Designing a nanobody against a Saganbacteria nuclease domain protein

The target is a Phage-Barnase-EndoU-ColicinE5/D-RelE like nuclease 2 domain-containing protein from Saganbacteria.

Target sequence: MVKHYKTVFGEKIYLTDDNWRHVVERHPEVETYLSKIEEVLKLPDFVKLSRRDSSVHLYYKFYHEVYKGKYILVVVNNSKKYISTIFITDKIKLGETIWIKK

Starting nanobody, numbered sequentially along the chain: QVQLQESGGGLEQPGGSLRLSCATSGVTGDILAMGWYRQAPGKQRELVATFEVIDLTEYADFVEGRFTISRDNAKNTVYLQMNGLRPEDTAVYYCHAFIFSDSTGKFKKYWGQGTQVTVSS

Backbone model:
Amino acid sequence: MVKHYKTVFGEKIYLTDDNWRHVVERHPEVETYLSKIEEVLKLPDFVKLSRRDSSVHLYYKFYHEVYKGKYILVVVNNSKKYISTIFITDKIKLGETIWIKK
Amino acid sequence: QVQLQESGGGLEQPGGSLRLSCATSGVTGDILAMGWYRQAPGKQRELVATFEVIDLTEYADFVEGRFTISRDNAKNTVYLQMNGLRPEDTAVYYCHAFIFSDSTGKFKKYWGQGTQVTVSS
Repeated sequence: MVKHYKTVFGEKIYLTDDNWRHVVERHPEVETYLSKIEEVLKLPDFVKLSRRDSSVHLYYKFYHEVYKGKYILVVVNNSKKYISTIFITDKIKLGETIWIKK
Repeated sequence: QVQLQESGGGLEQPGGSLRLSCATSGVTGDILAMGWYRQAPGKQRELVATFEVIDLTEYADFVEGRFTISRDNAKNTVYLQMNGLRPEDTAVYYCHAFIFSDSTGKFKKYWGQGTQVTVSS
């Protein structure tokens, strides 16, 4: 199965079952937050470019209920339109901010 | 065809060091994660260290700061620097990669053949 999402920029991106299983294997804490991916991509707090690859976009959204307040980060390969990984963090990567919530 | 080739294993004394290398070839897409697993006799294969896109690194708790994963961008090679070796580190160490294929549009896991690390007791 392949899920599709629309970002705040109007881009369509996808998540395959194979990649979702890999994400959960690596970041088991993310499994219960599958339903939040849509919101993180459509209504992020901010989006950054990866310093190493500007085709990689980092979508951050803060959630008070996630481990007493953490970001869900969705990493997107914007050139190939797939979700690279998802994880929960209190650390924000350095990089150019290309979108920010008013 | 994607191939992972490990090297650098061997015999060491407790407290010694080894550097493992894993070279990739045949990749026609994106490497999303690369890293190292290990398997001791009679045990399940377990994660040692990985890094993913955006330089996210993770280590198993038993590493306790003794091992460092790094990458040589010019050589498509990932390293595991192993310091402070202990007898319980004795295992076969496997290189692992998670790769997106441009040609198939699919994500796949790949494993190397393994390299033996032995730490004398």

All structures and effects on binding here are computed from a model's view of the interface, and none is measured.

What happens when the first trial makes D102E in the nanobody's CDR3? The design ranks lower than the starting sequence, which remains the parent sequence. D102 forms a salt bridge with target K80, and the longer glutamate keeps that bridge while also resting against the lysine. These contacts do not explain the drop.

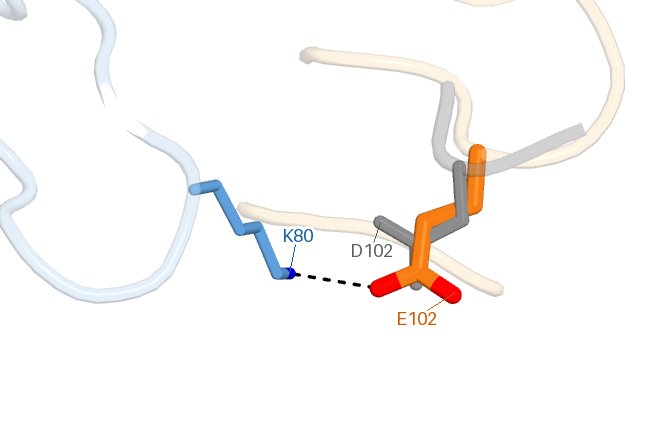
D102E is shown near target K80, with the old side chain in gray, the new one in orange and target residues in blue. These views use one predicted model apiece and draw its polar contacts as dashes; the description keeps to bonds found in a majority of the models.

How does F98N, also in CDR3, fare? The predicted effect is negative. F98 lies against N19 and H22 on a target helix, whereas asparagine reaches only H22. Nanobody L32 also loses target S84, and nanobody F107 loses target T16, so the large ring may help seat its neighbors.

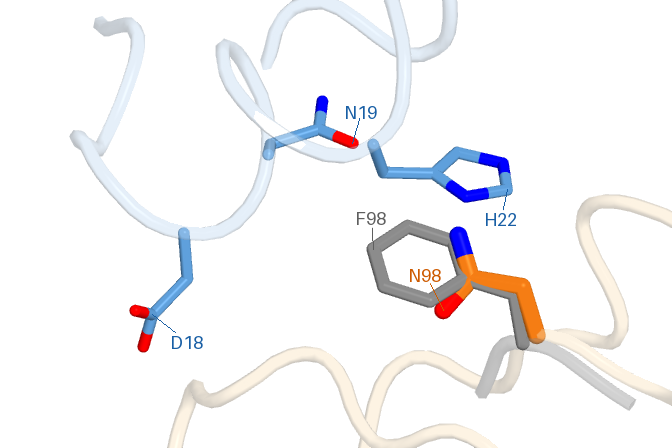
F98N is shown with target D18, N19 and H22.

What about D55P in CDR2 together with F98T? This pair ranks far lower, and the model cannot place the nanobody reliably. Proline cannot form D55's salt bridge with target R52, and threonine lacks the ring that covers target N19 and H22. Either loss could be responsible.

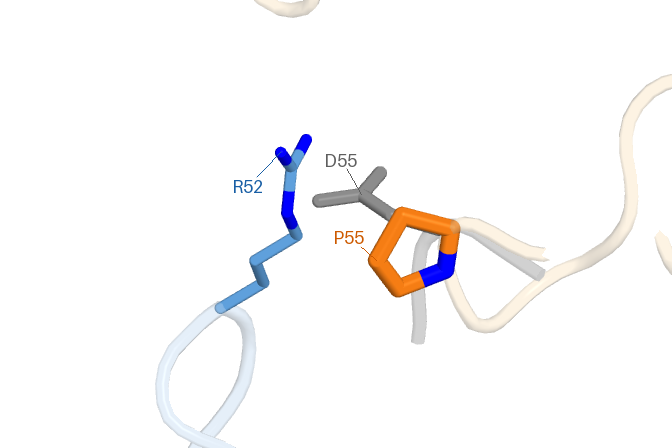
D55P is shown with target R52.

What do V53P and D55E do to CDR2? The variant is less likely to bind, by the model, and its position on the target is uncertain. In the parent sequence, V53 only grazes target V75, S84 and T85, while D55 pairs with target R52. Proline may distort the loop, or the longer acid may fit poorly; the trial cannot separate the two.

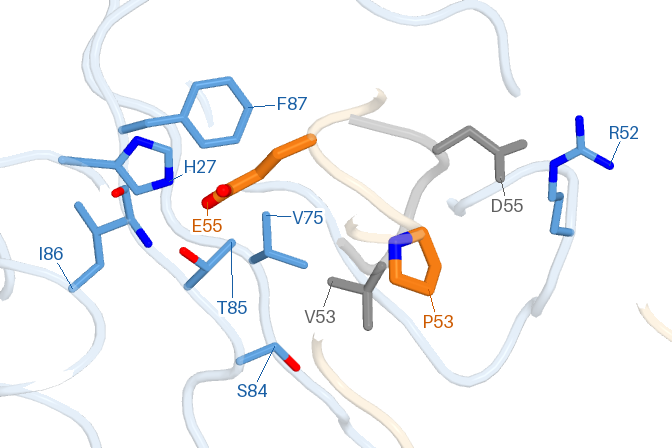
V53P and D55E, laid onto the earlier design's pose, are shown with target residues including H27, R52, V75, S84 and T85.

How does the model respond to E58W in CDR2? It ranks higher, and E58W is carried into the parent sequence. The glutamate's hydrogen bond to target H27 gives way to a tryptophan that just brushes target R26. Nanobody T50 loses its hydrogen bond to that arginine, while framework residue Y37 gains one to target E25. With so little contact from the new ring, the benefit may be indirect.

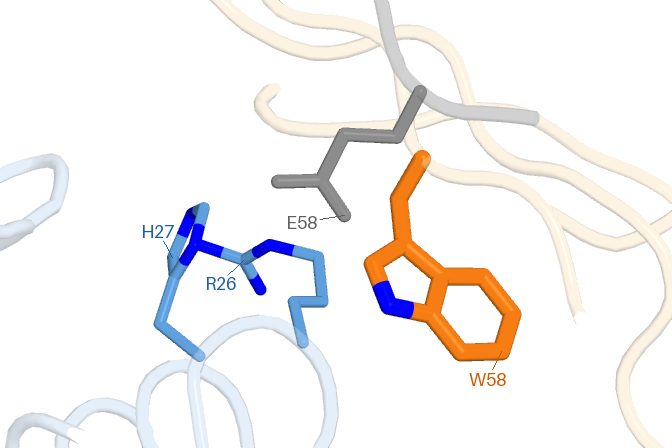
E58W is shown with target R26 and H27.

What does E52N do in the same loop? The nanobody is predicted to bind more weakly. Its E52 makes a salt bridge with target R26 and hydrogen bonds to target H27 and T85, but asparagine only skims target T85 and F87. The bond from nanobody Y37 to target E25 also disappears. Glutamate's reach and charge probably both help here.

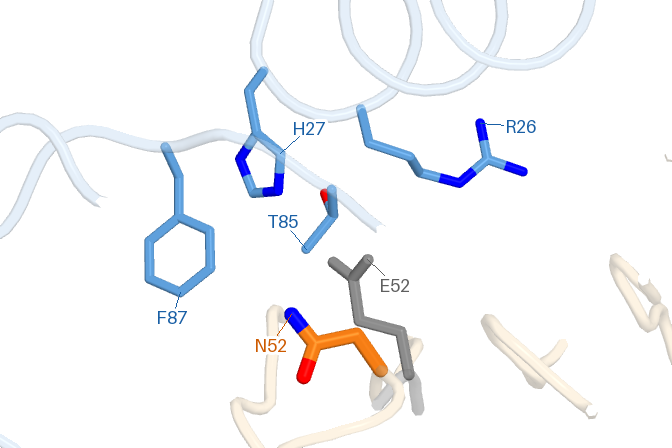
E52N is shown with target R26, H27, T85 and F87.

What is the effect of G29Y in CDR1? It ranks below the parent sequence. Neither glycine nor tyrosine makes a lasting contact with the target, so the contacts offer no explanation.

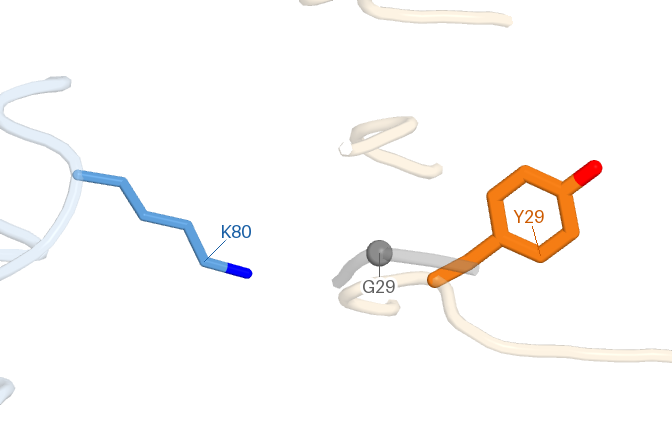
G29Y is shown with target K80.

And G29D at the same position? The predicted effect is again negative. Aspartate also finds no steady partner, while at target R26, nanobody H96 gains a hydrogen bond and nanobody E52 loses its salt bridge. Since two very different side chains both rank lower, the loop may need glycine's backbone freedom.

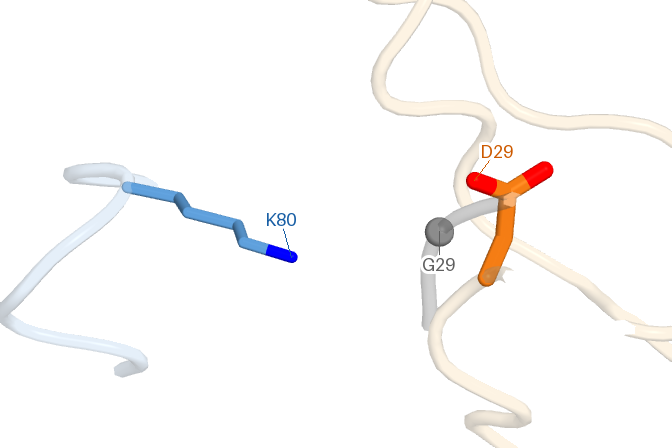
G29D is shown with target K80.

What comes of D55W in CDR2? The model predicts weaker binding. Tryptophan still lies against target R52 but cannot make aspartate's salt bridge, and nanobody E52 loses its close fit against target R26. A large aromatic surface appears to be a poor substitute for the charge pair.

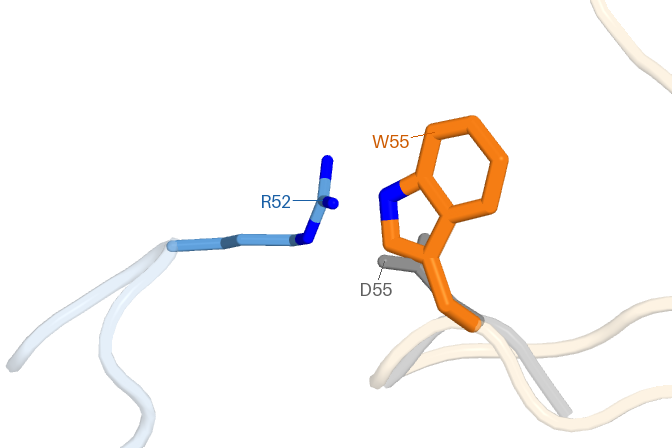
D55W is shown with target R52.

How do A33D in CDR1 and L56F in CDR2 fare together? They are predicted to bind more tightly, and both join the parent sequence. A33 merely rests against target R26, whereas D33 forms a salt bridge with it and a hydrogen bond to target H22. F56 keeps leucine's contact with target F87 and adds target H27. Nanobody Y37 and H96 gain hydrogen bonds to target R26, while nanobody E52 lets go of that arginine and of its bond to target T85. The new polar network is a plausible cause, though neither mutation is tested alone.

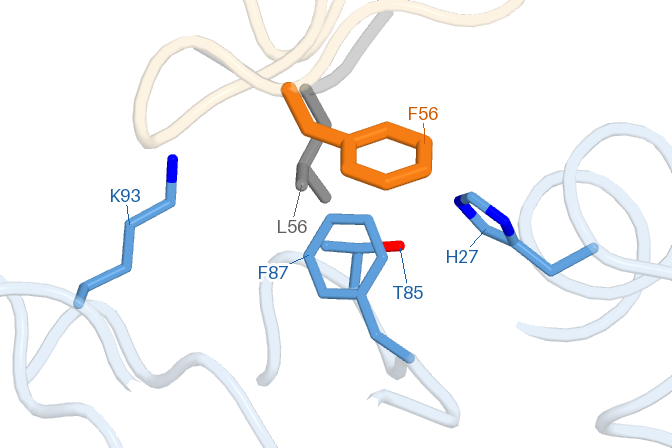
L56F is shown with target H27, T85, F87 and K93.

What happens with V53N and D55N in CDR2? The design ranks lower. N53 turns valine's faint contacts into a hydrogen bond with target S84, and N55 stays against target R52 with a hydrogen bond in place of the salt bridge. Losing the charge may be the cost, as with D55W, but so may putting a polar group near target V75 and F87.

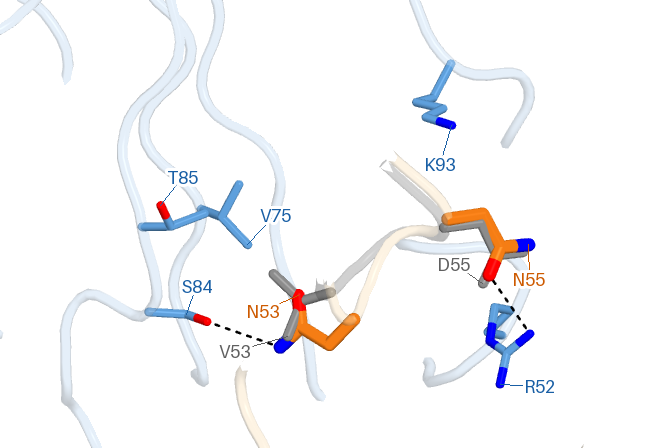
V53N and D55N are shown with target R52, V75, S84, T85 and K93.

What about V53F in CDR2 with F98L and F107H in CDR3? The predicted effect is strongly negative, and no dependable arrangement of the complex emerges. In the parent sequence, V53 touches the target lightly, F98 covers target N19 and H22, and F107 meets target T16, N19 and Y82. Crowding at position 53 or the loss of either phenylalanine could contribute.

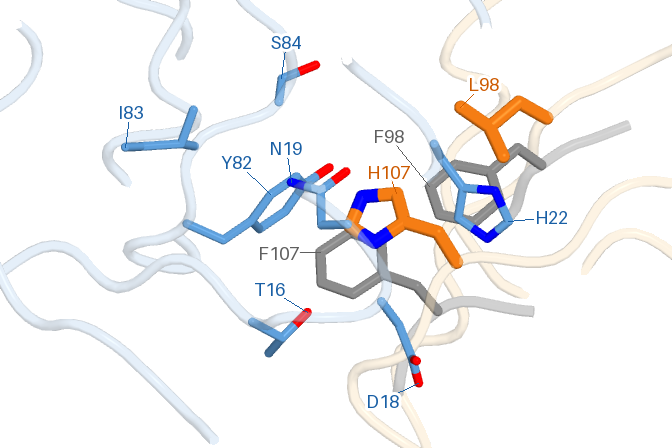
F98L and F107H are shown with target residues including T16, N19, H22 and Y82.

How does E52P affect the design? It is much less likely to bind, by the model. Proline trades glutamate's hydrogen bond to target H27 for contact with target F87. Nanobody I54 loses its contact and backbone hydrogen bond with target K93, a bond that passes to nanobody D55, and nanobody F56 leaves target H27 and meets target L73. Proline seems to shift CDR2 as well as removing a polar anchor.

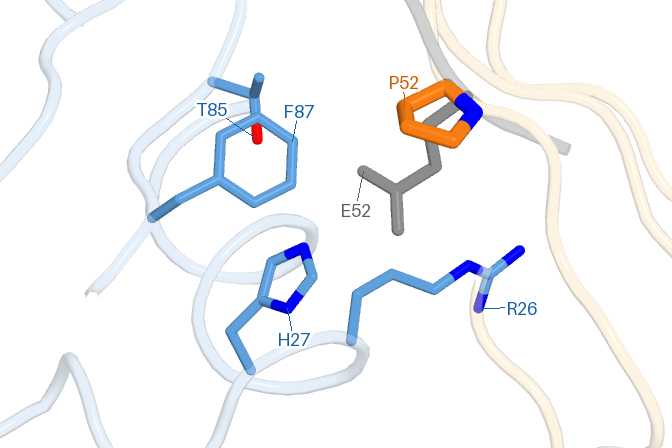
E52P is shown with target R26, H27, T85 and F87.

What follows from D33R, F56Y and D102T, one in each CDR? The combination ranks far below the parent sequence. R33 lies against target H22 and R26 without aspartate's hydrogen bond or salt bridge, and nanobody Y37, T50 and H96 lose their interactions with that arginine. Y56 keeps phenylalanine's contacts with target H27 and F87, but T102 hardly reaches target K80. Two lost salt bridges and a positive charge beside target R26 are likely causes, though their shares are unknown.

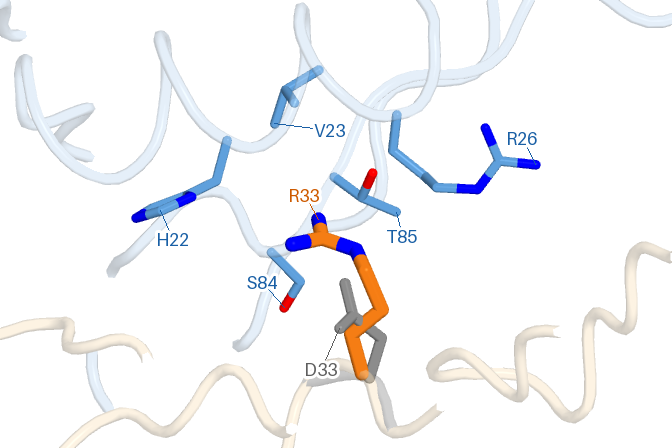
D33R is shown with target H22, V23, R26, S84 and T85.

How does the model judge F56L in CDR2 with F98Y and T104S in CDR3? The predicted effect is positive, and all three enter the parent sequence. The restored L56 keeps target F87 but gives up target H27. Y98 stays against target H22 and now hydrogen bonds to target N19, while position 104 has no stable contact before or after. Nanobody E52 regains its bond to target T85, and nanobody K109 settles against target H22. Tyrosine's ring and hydroxyl plausibly suit this polar helix, but its contribution is not isolated.

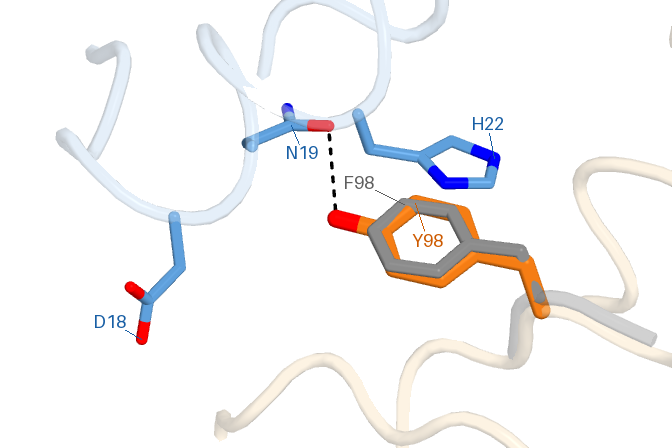
F98Y is shown with target D18, N19 and H22.

What do D30E, I54L and Y98D do across the three CDRs? Predicted binding is much weaker, with the nanobody's placement left unresolved. In the parent sequence, D30 bonds to target K80 and Y82, I54 nestles among target L58, V75, F87 and K93, and Y98 engages target N19 and H22. Removing the ring is the most drastic change, but the longer acid or leucine's different branching could also disturb a close fit.

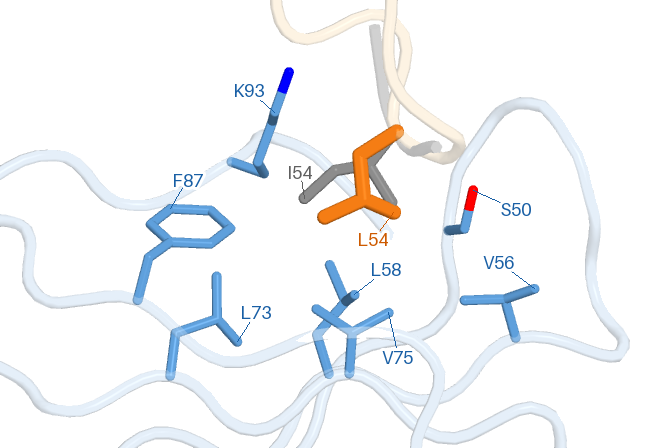
I54L is shown with target residues including L58, V75, F87 and K93.

Where do E52N and D55Q in CDR2, with G105S in CDR3, leave the design? It ranks lower. N52 loses glutamate's hydrogen bonds to target H27 and T85, and Q55 touches target R52 without a salt bridge. Position 105 grazes target Y14 either way, and nanobody K109 slips off target H22. The outcome agrees with the earlier losses of each CDR2 acid.

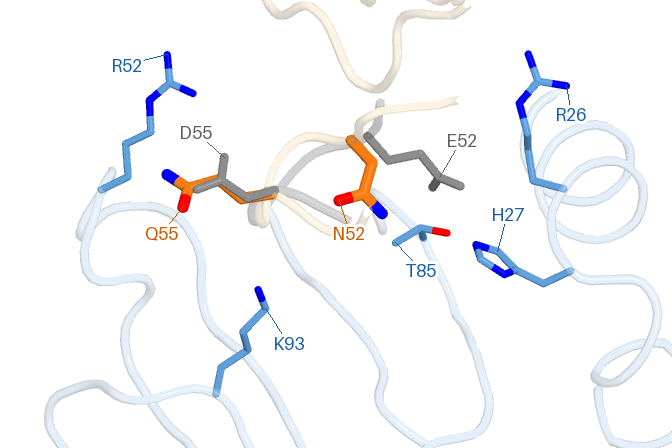
E52N and D55Q are shown with target R26, H27, R52, T85 and K93.

What does H96Y do at the base of CDR3? It makes binding less likely, by the model. Histidine hydrogen bonds to target R26, whereas tyrosine leans on target H22. Nanobody D33 and E52 gain some close contacts, but nanobody Y37 loses its bond to target R26, and nanobody D30 and K109 lose packing against target Y82 and H22, respectively. The larger ring probably disrupts the network around the arginine.

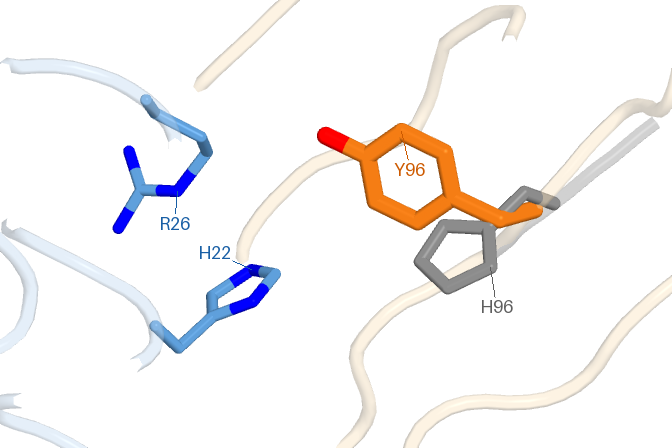
H96Y is shown with target H22 and R26.

How do L56D in CDR2 and G105R in CDR3 fare? Their predicted effect is negative. D56 still meets target F87, and R105 goes beyond glycine's faint touch to hydrogen bond with target Y14 and the backbone of target K80. At target R26, nanobody L47 gains contact as nanobody T50 loses it. Nanobody E52 loses its bond to target T85, nanobody K109 leaves target H22, and nanobody R71 comes close to the like-charged target R52. That repulsion, or an acid against a hydrophobic ring, may outweigh the new bonds.

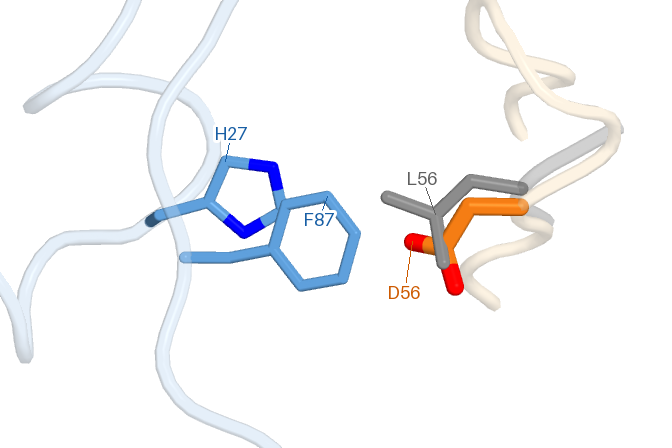
L56D is shown with target H27 and F87.

Which design is best overall? It carries A33D, E58W, F98Y and T104S, with position 56 back to leucine. It ranks far higher than the start, and its predicted interface is confident.

Final nanobody: QVQLQESGGGLEQPGGSLRLSCATSGVTGDILDMGWYRQAPGKQRELVATFEVIDLTWYADFVEGRFTISRDNAKNTVYLQMNGLRPEDTAVYYCHAYIFSDSSGKFKKYWGQGTQVTVSS

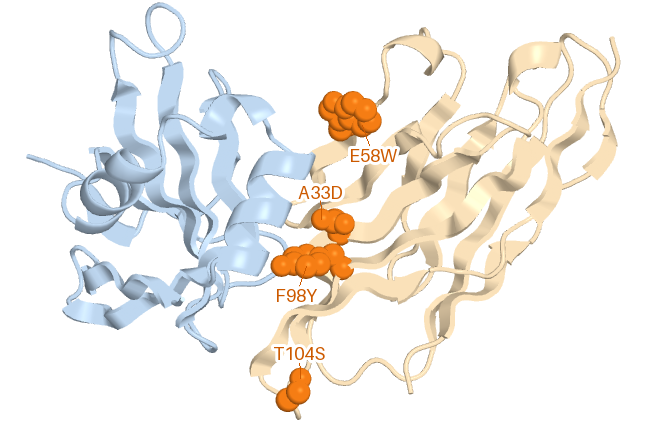
The final complex is shown with the target in pale blue, the nanobody in pale orange and side chains that differ from the start as orange spheres.

What does this target want from a binder? The predictions favor acids facing its basic residues: nanobody D30 and D102 at target K80, D33 at target R26, and D55 at target R52. They also favor a polar network in which nanobody Y37 and H96 hold target R26 and nanobody E52 reaches target H27 and T85.

Around these, the preferred design sets hydrophobic I54 and L56 against the strand surface near target F87, and L32, F100 and F107 against target Y82. Nanobody position 98 appears to need an aromatic ring beside target N19 and H22, with nanobody K109 pairing with target E25 nearby. Tryptophan is favored over glutamate at nanobody position 58, despite little direct contact.

The predictions argue against replacing nanobody G29, E52, D55 or H96, lengthening D102, or putting proline in CDR2. With less certainty, because these changes come in combinations, they also disfavor a positive charge at position 33 and an acid at 56. Extra hydrogen bonds do not ensure a higher rank when existing charge pairs and packing are disturbed.